# Minibinder design against a type I restriction modification DNA specificity domain-containing protein

Target, from Actinomycetota: MGCRASYVPLGEIAKFESGGTPSKKNKRYWDGSIPWISAKTLVGDTVYESDLAITKEGLEAGSKLAPKGSLLLLTRGSGLFKRIPLAIAGKEVAFNQDIKCVNSAAKGISNRYLFYALTSLEPSISAMLETTGIGAGKLATDRLKALPVPVLDEAARDKVTHFADCIYRKIHLNTKLNGYLAA

Starting binder: MPFKKFLRELFKRFIKRRRDRGLLSAAELILASQILEALFKTDEPEEFLKEAREVFRENRKELSEFVYPSFLDDIEDVLEELLEFFRRRRRR

Here is the predicted structure of the unmutated complex.
């Protein structure tokens, strides 16, 4: 018999943070060392880099820092009509206002488990998609916070996360071998 | 039919069949969804399929502790059907 899950609203087990865009007219905010993630660069299941980067001054002026291991979810834009872009921050990054940074806030629930659980809920997340007056997609934060998330018992969470990680590592190993070489 | 369209239809059917029978736990949906995502994103889908098949075969006993045994049979059948997609294309 498969393991049972309790279903818990995402907002009860995760913290949501909004990003931002520092003024692009201010040269001091850009060409820094902090990758700045946008809908265009939220690609794959782990993000490390972007076409744009901000300085610490830019971060303080108008953006937000996602620690390594944070989840990054696109919540506005036309990219939502294909698949829901969800990725893990492979390093510390900043992000724009179209992206939510989501981190577990519940003891015993890792960001990796939450990532895999949310990936399994893609049809449910897609079903809450709205269209703005200008035709862009939007995932309302209050609807995301109300999303029922399966919470397996701790032993099953650990095992599921372990096997999902094995699958995840296979993707990243193959990508590195094709263009970036791994050890 | 393009591989990704075939993949999506096959997994959709697989998930629906199990859900309709009440034989789809959250753990199973998580694992199946990760395989689907990996196959959409990988540059080497055939190699990934062989590796995934091996992971399920080598770890069947441990996996049986938290997924239905019938899920393990069905997912192996799905992986094999996807591998057959590549075999058929080579024969043409």
């Amino acid at each position: 018999m498969g393991c049972r899950a309790s279903y818990v609203p995402l907002g009860e087990i995760a913290k949501f943070e909004s990003g931002g865009t520092p003024s692009k007219k201010n040269k001091r905010y850009w060409d820094g060392s902090i990758p700045w993630i946008s809908a265009k660069t939220l690609v794959g299941d782990t993000v490390y880099e972007s076409d744009l980067a901000i300085t610490k001054e830019g971060l303080e002026a108008g953006s937000k820092l996602a620690p390594k291991g944070s989840l990054l979810l696109l919540t506005r834009g036309s990219g939502l009509f294909k698949r829901i872009p969800l990725a893990i921050a492979g390093k510390e990054v900043a992000f724009n206002q179209d992206i939510k940074c989501v981190n577990s806030a519940a003891k015993g629930i890792s960001n990796r488990y939450l990532f895999y659980a949310l990936t399994s809920l893609e049809p449910s997340i897609s079903a809450m998609l709205e269209t703005t007056g200008i035709g862009a997609g939007k995932l309302a934060t209050d609807r995301l916070k109300a999303l029922p998330v399966p919470v397996l018992d701790e032993a099953a969470r650990d095992k599921v996360t372990h096997f999902a990680d094995c699958i995840y590592r296979k993707i990243h190993l193959n990508t590195k071998l094709n263009g970036y070489l791994a050890a | 039919m393009p591989f990704k369209k075939f993949l999506r239809e096959l997994f959709k059917r697989f998930i629906k069949r199990r859900r309709d029978r009440g034989l789809l736990s959250a753990a199973e949906l998580i694992l199946a969804s990760q395989i689907l995502e990996a196959l959409f994103k990988t540059d080497e889908p055939e190699e990934f399929l062989k590796e995934a098949r091996e992971v399920f075969r080598e770890n069947r006993k441990e996996l049986s502790e938290f997924v239905y045994p019938s899920f393990l049979d069905d997912i192996e059948d799905v992986l094999e059907e996807l591998l057959e997609f590549f075999r058929r294309r080579r024969r043409r």

All structures and binding effects described here come from computation, not experiment.

## Binder helices 2 and 3

The first variant has arginine in place of Lys41 and methionine in place of Phe48, and is expected to reduce affinity. Arg41 adds a salt bridge to the lysine's contact with target Asp45, but brings its positive charge close to target Arg83. Met48 trades the ring's packing on target Ile167 and Lys170 for Ile171.

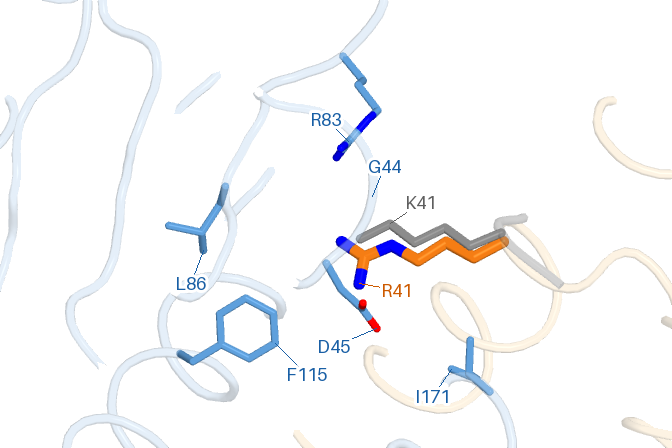
Arginine in place of Lys41 near target Asp45 and Arg83, with the old side chain gray, the new one orange and target residues blue. Only one of the repeated predictions is pictured each time, with dashes for its possible hydrogen bonds; the text follows the consensus of the predictions, so the two can differ.

With leucine in place of Ala27 and phenylalanine in place of Ala38, affinity is expected to fall. Both helix 2 positions reach further: Leu27 adds target Cys3 and Val160 to Leu152, and Phe38 adds Ile167 and Tyr168 to Ile171. However, binder Gln34 loses target Ala164 and Ile167, so the extra bulk may disturb the helix's seating.

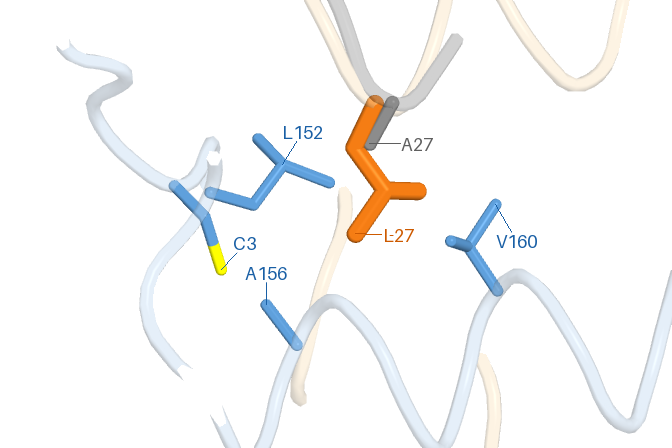
Leucine in place of Ala27, with target Cys3, Leu152 and Val160.

Leucine in place of Phe40, together with tryptophan in place of Leu63, should leave predicted affinity about the same. Phe40 only grazes target Arg83, and Leu40 has no lasting contact. Trp63 keeps target Phe163 and adds Lys159, while binder Glu37 loses its salt bridge to target Arg83. The starting design remains the current lead.

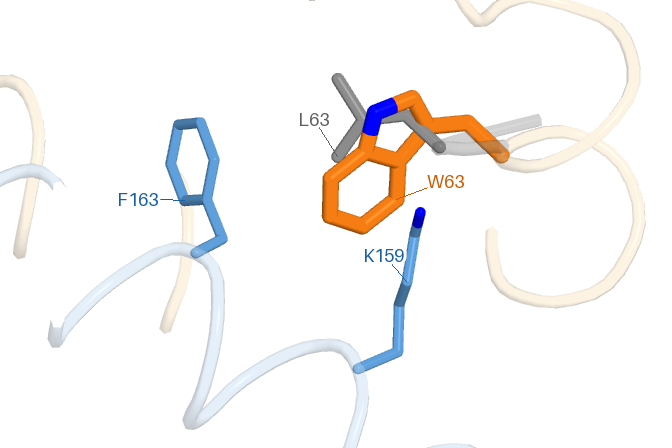
Tryptophan in place of Leu63, with target Lys159 and Phe163.

Leucine in place of Ala26 is expected to reduce affinity sharply. The alanine rests against target Pro150, whereas leucine meets Ala5 and Tyr7 instead. Binder Ala27, Leu29 and Ile30 each lose a contact, suggesting that the larger side chain props this end of helix 2 away from the target.

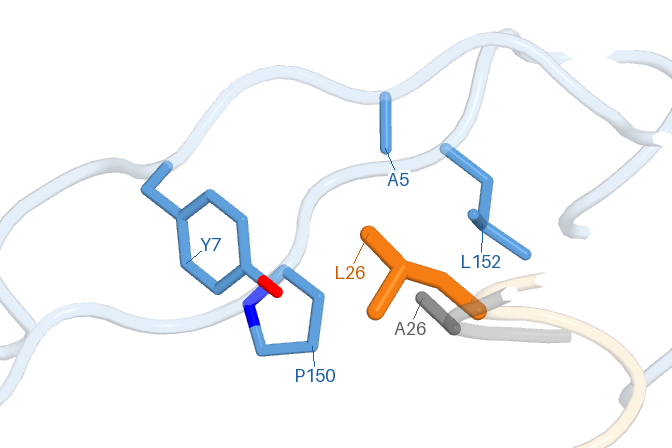
Leucine in place of Ala26, with target Ala5, Tyr7 and Pro150.

On its own, methionine in place of Phe48 makes little difference to expected affinity. It again moves from target Ile167 and Lys170 to Ile171, and binder Val55 picks up Lys170. The first variant's decline therefore probably comes from Arg41, alone or in combination.

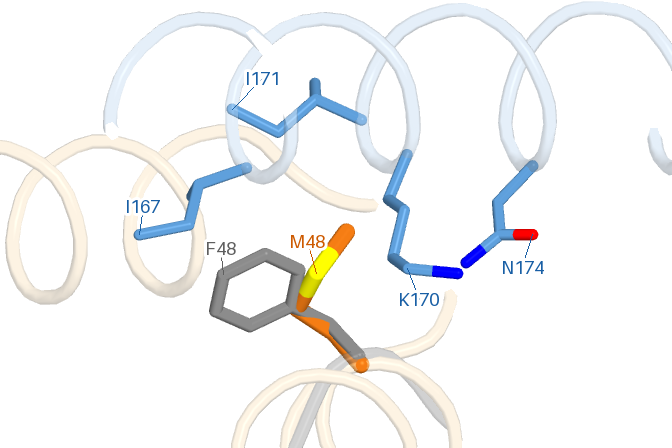
Methionine in place of Phe48, with target Ile167, Lys170 and Ile171.

Glycine in place of Ala38, paired with leucine in place of Phe40, is expected to enhance affinity. Gly38 gives up most of the alanine's contact with target Ile171, and Leu40 loses the ring's faint touch on Arg83. Binder Phe48 now reaches target Ile171, perhaps using the freed space, though neither swap can be credited separately. Both carry forward into the current lead.

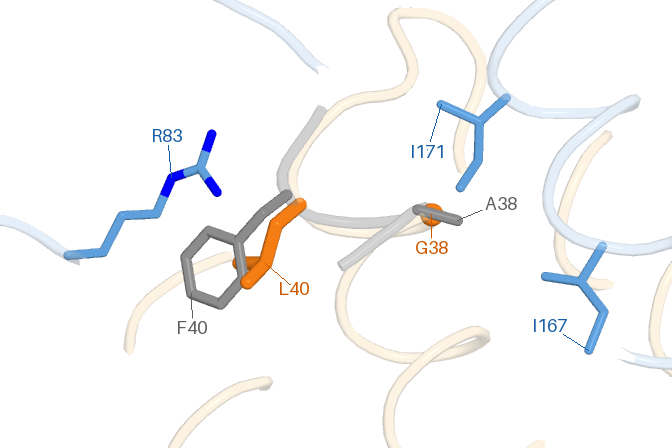
Glycine in place of Ala38 and leucine in place of Phe40, with target Arg83, Ile167 and Ile171.

## The faces around target Ile167 and Ser120

In this background, methionine in place of Phe48 is expected to leave affinity roughly unchanged. The ring covers target Ile167, Lys170 and Ile171, and methionine keeps only Ile171. Binder Ile35 gains contact with target Ile167, which may compensate.

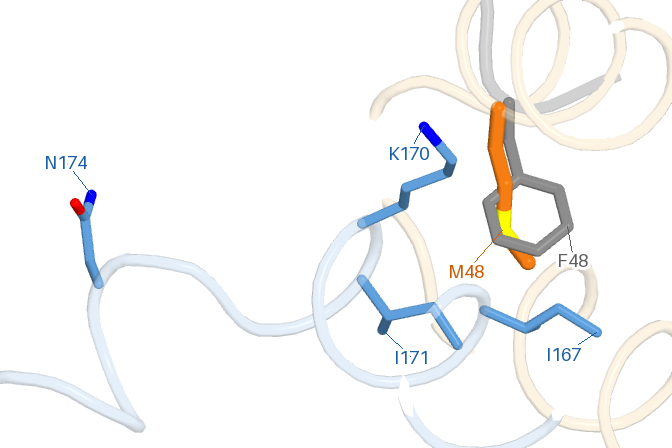
Methionine in place of Phe48 in the Gly38 background, with target Ile167, Lys170 and Ile171.

Predicted affinity holds steady with histidine in place of Glu37. Histidine still lies against target Thr119 but forms no salt bridge with Arg83. That ion pair seems to contribute little, as is common when water competes for the charges.

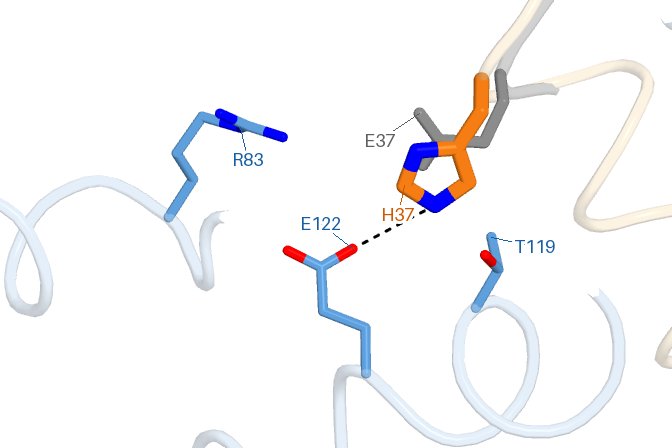
Histidine in place of Glu37, with target Arg83 and Thr119.

A variant with serine in place of Leu29 and tryptophan in place of Phe48 is expected to reduce affinity. The short serine scarcely reaches target Ser120, where leucine packs. Trp48 retains target Ile167 and Ile171 but drops Lys170, and binder Glu62 and Phe66 come off target Phe163. Either swap could be responsible.

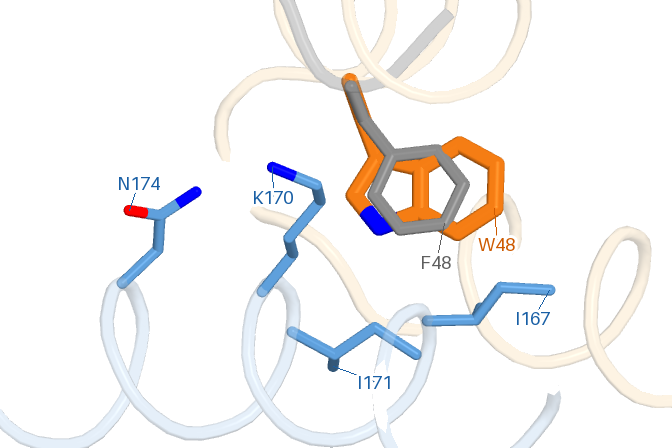
Tryptophan in place of Phe48, with target Ile167, Lys170 and Ile171.

Methionine in place of Leu31 with tryptophan in place of Gln34 brings a large expected reduction in affinity. Met31 keeps the leucine's contact with target Phe163. Trp34 retains target Tyr116 and Ala164, loses Ile167, and spreads to Asp45, Phe115 and Tyr168. Binder Ala26 and Leu29 lose their partners, so the large ring may be levering helix 2 out of position, although it is not tested alone.

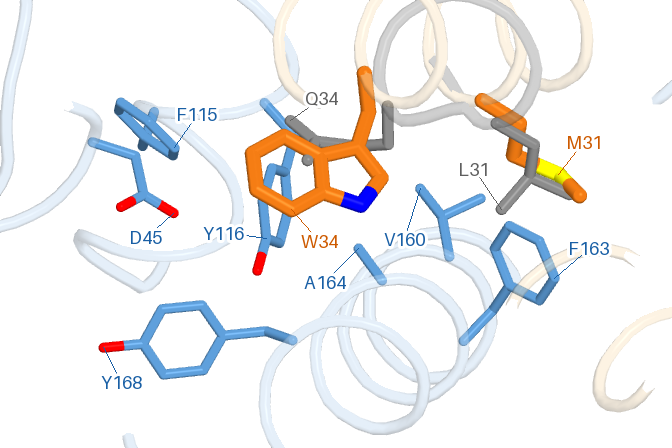
Tryptophan in place of Gln34 and methionine in place of Leu31, with target Tyr116, Phe163, Ala164 and Tyr168.

## Around target Phe163 and along helix 2

Little change in affinity is expected from asparagine in place of Leu63 and tyrosine in place of Phe66. Asn63 still meets target Phe163. Tyr66 loses that ring but keeps Lys159, Val160 and the backbone hydrogen bond to Cys3, which needs no particular side chain. Binder Phe56 gains contact with target Phe163, possibly offsetting the loss.

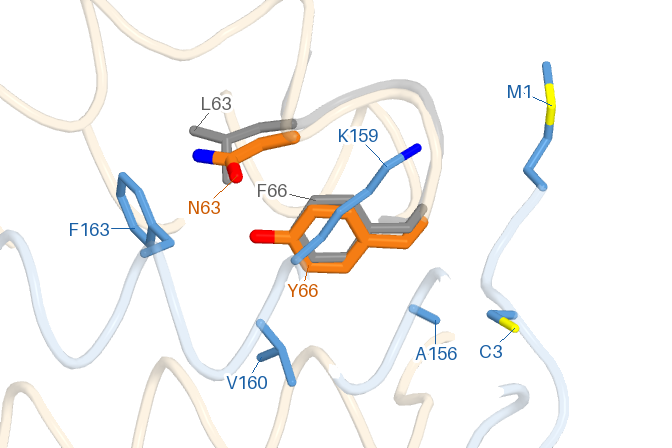
Tyrosine in place of Phe66 and asparagine in place of Leu63, with target Cys3, Lys159, Val160 and Phe163.

Isoleucine in place of Ser33 is about neutral for predicted affinity. It keeps the serine's contact with target Ser120 and adds Thr119. These small polar partners probably offer a hydrophobic side chain little to bury against.

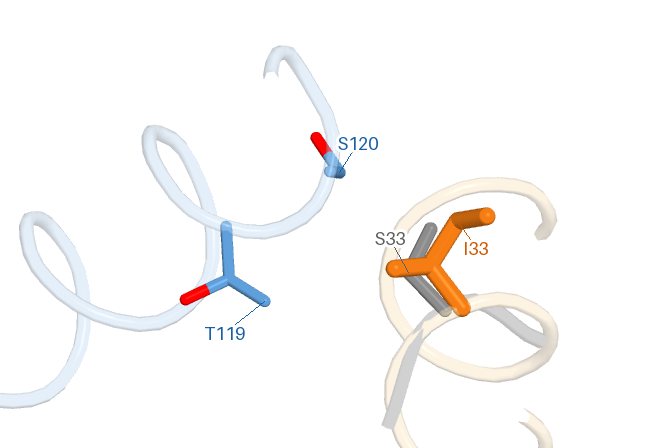
Isoleucine in place of Ser33, with target Thr119 and Ser120.

Valine in place of Gly38, combined with tyrosine in place of Asn59, is expected to reduce affinity greatly. Val38 only brushes target Tyr168, much as glycine does Ile171, and Tyr59 meets Phe163 as asparagine does. The whole binder shifts, with its Gln34 leaving target Ala164 and its Glu62 and Phe66 leaving target Phe163. Crowding at either swapped position could explain this.

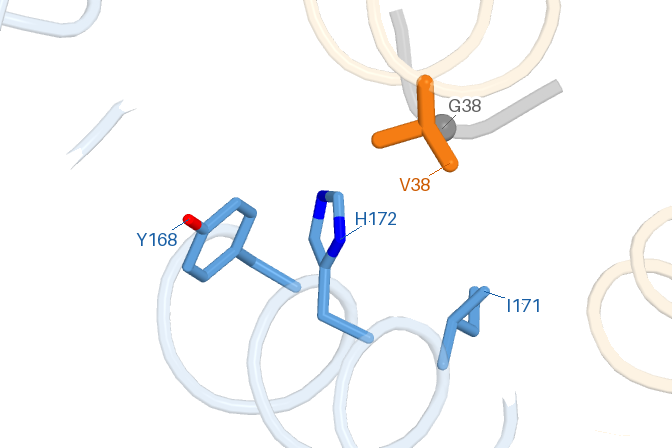
Valine in place of Gly38, with target Tyr168, Ile171 and His172.

Affinity is expected to stay similar with methionine in place of Ile30 and asparagine in place of Lys41. Met30 preserves the packing on target Tyr113, Tyr116, Ala117 and Val160, and adds Pro150. Asn41 only skims target Gly44 and Ile171, giving up both the lysine's salt bridge to Asp45 and its repulsion from Arg83, effects that may cancel.

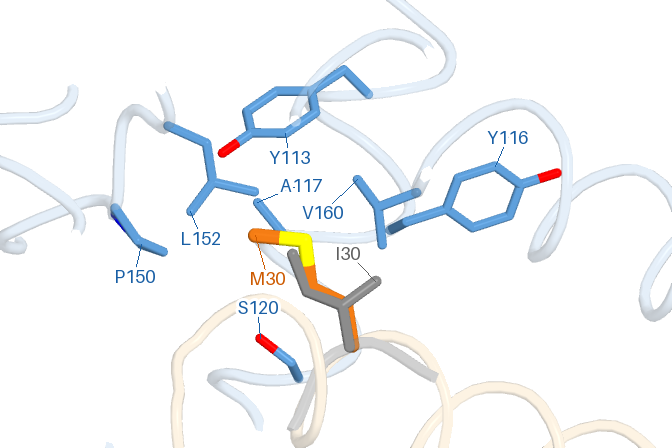
Methionine in place of Ile30, with target Tyr113, Tyr116, Ala117, Pro150 and Val160.

## The loop after helix 2 and its surroundings

Aspartate in place of Glu44 is expected to enhance affinity. The glutamate has no stable partner, while aspartate packs against target Asn174 and hydrogen-bonds to it. Binder Thr42 also gains packing on target Ile171 and a hydrogen bond to its backbone, and binder Asp43 bonds to target Thr175. The shorter, less flexible side chain seems to help settle the whole loop. Asp44 joins the current lead.

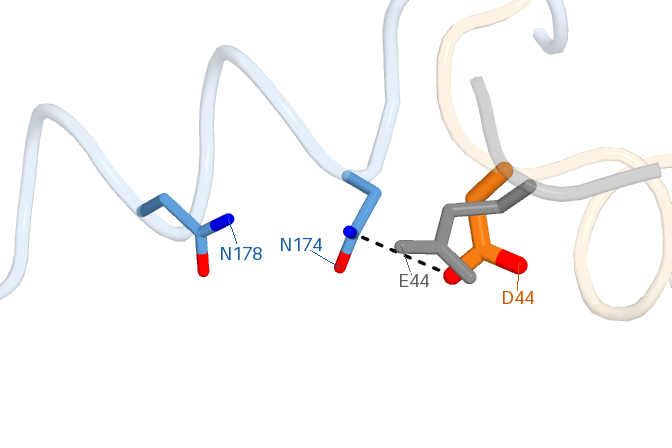
Aspartate in place of Glu44, with target Asn174 and Asn178.

With serine in place of Ile35 and tyrosine in place of Pro69, a steep drop in affinity is expected. Serine all but loses the isoleucine's packing on target Ile167, and Tyr69 lacks even the proline's light touch on Met1. The binder shifts, and its Thr42 and Asp43 lose their hydrogen bonds to the target. Lost hydrophobic support or an altered start to helix 4 could each be the cause.

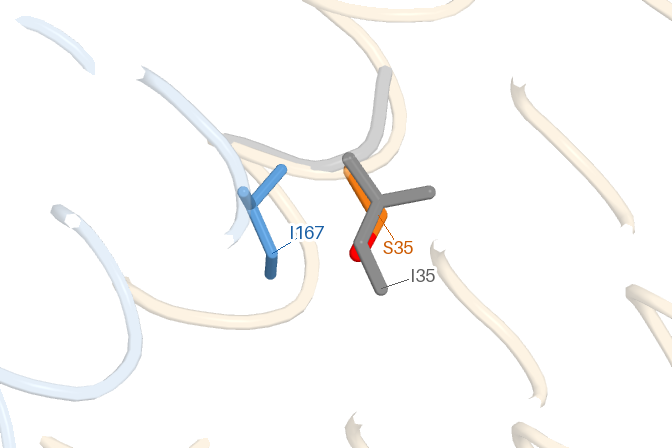
Serine in place of Ile35, with target Ile167.

## What the target wants

The best design overall has glycine in place of Ala38, leucine in place of Phe40 and aspartate in place of Glu44. It is expected to bind more strongly than the starting binder, and its interface is predicted with confidence.

Final binder: MPFKKFLRELFKRFIKRRRDRGLLSAAELILASQILEGLLKTDDPEEFLKEAREVFRENRKELSEFVYPSFLDDIEDVLEELLEFFRRRRRR

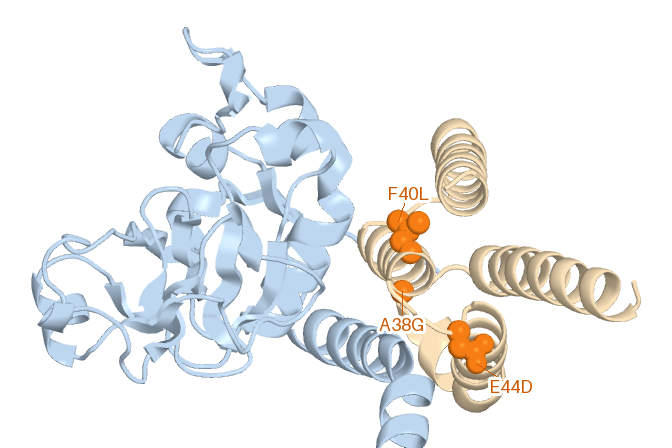
The final complex, with the target pale blue, the binder pale orange and side chains that differ from the start as orange spheres.

The predictions favor a close-fitting, largely hydrophobic core. Binder position 30, as isoleucine or methionine, covers target Tyr113, Tyr116, Ala117 and Val160. Binder Leu31, Leu63 and Phe66 gather around target Phe163, though asparagine at 63 and tyrosine at 66 are tolerated together. Binder Gln34, Ile35 and Phe48 meet target Ile167, and methionine also serves at 48.

At the edges, the predictions favor short polar side chains in the binder's loop, with Thr42, Asp43 and Asp44 hydrogen-bonding to the target's Ile171 backbone, Thr175 and Asn174. Binder Phe66 holds the opposite edge through its backbone bond to target Cys3. Binder positions 33 and 37 appear more permissive.

Small residues are favored at binder position 26 and probably at 38. On evidence from paired swaps, the predictions also caution against a large ring at 34, arginine at 41 beside target Arg83, and trimming Leu29 or Ile35 to serine. A bigger side chain that touches more of this target is often a poor trade when its neighbors lose their own contacts.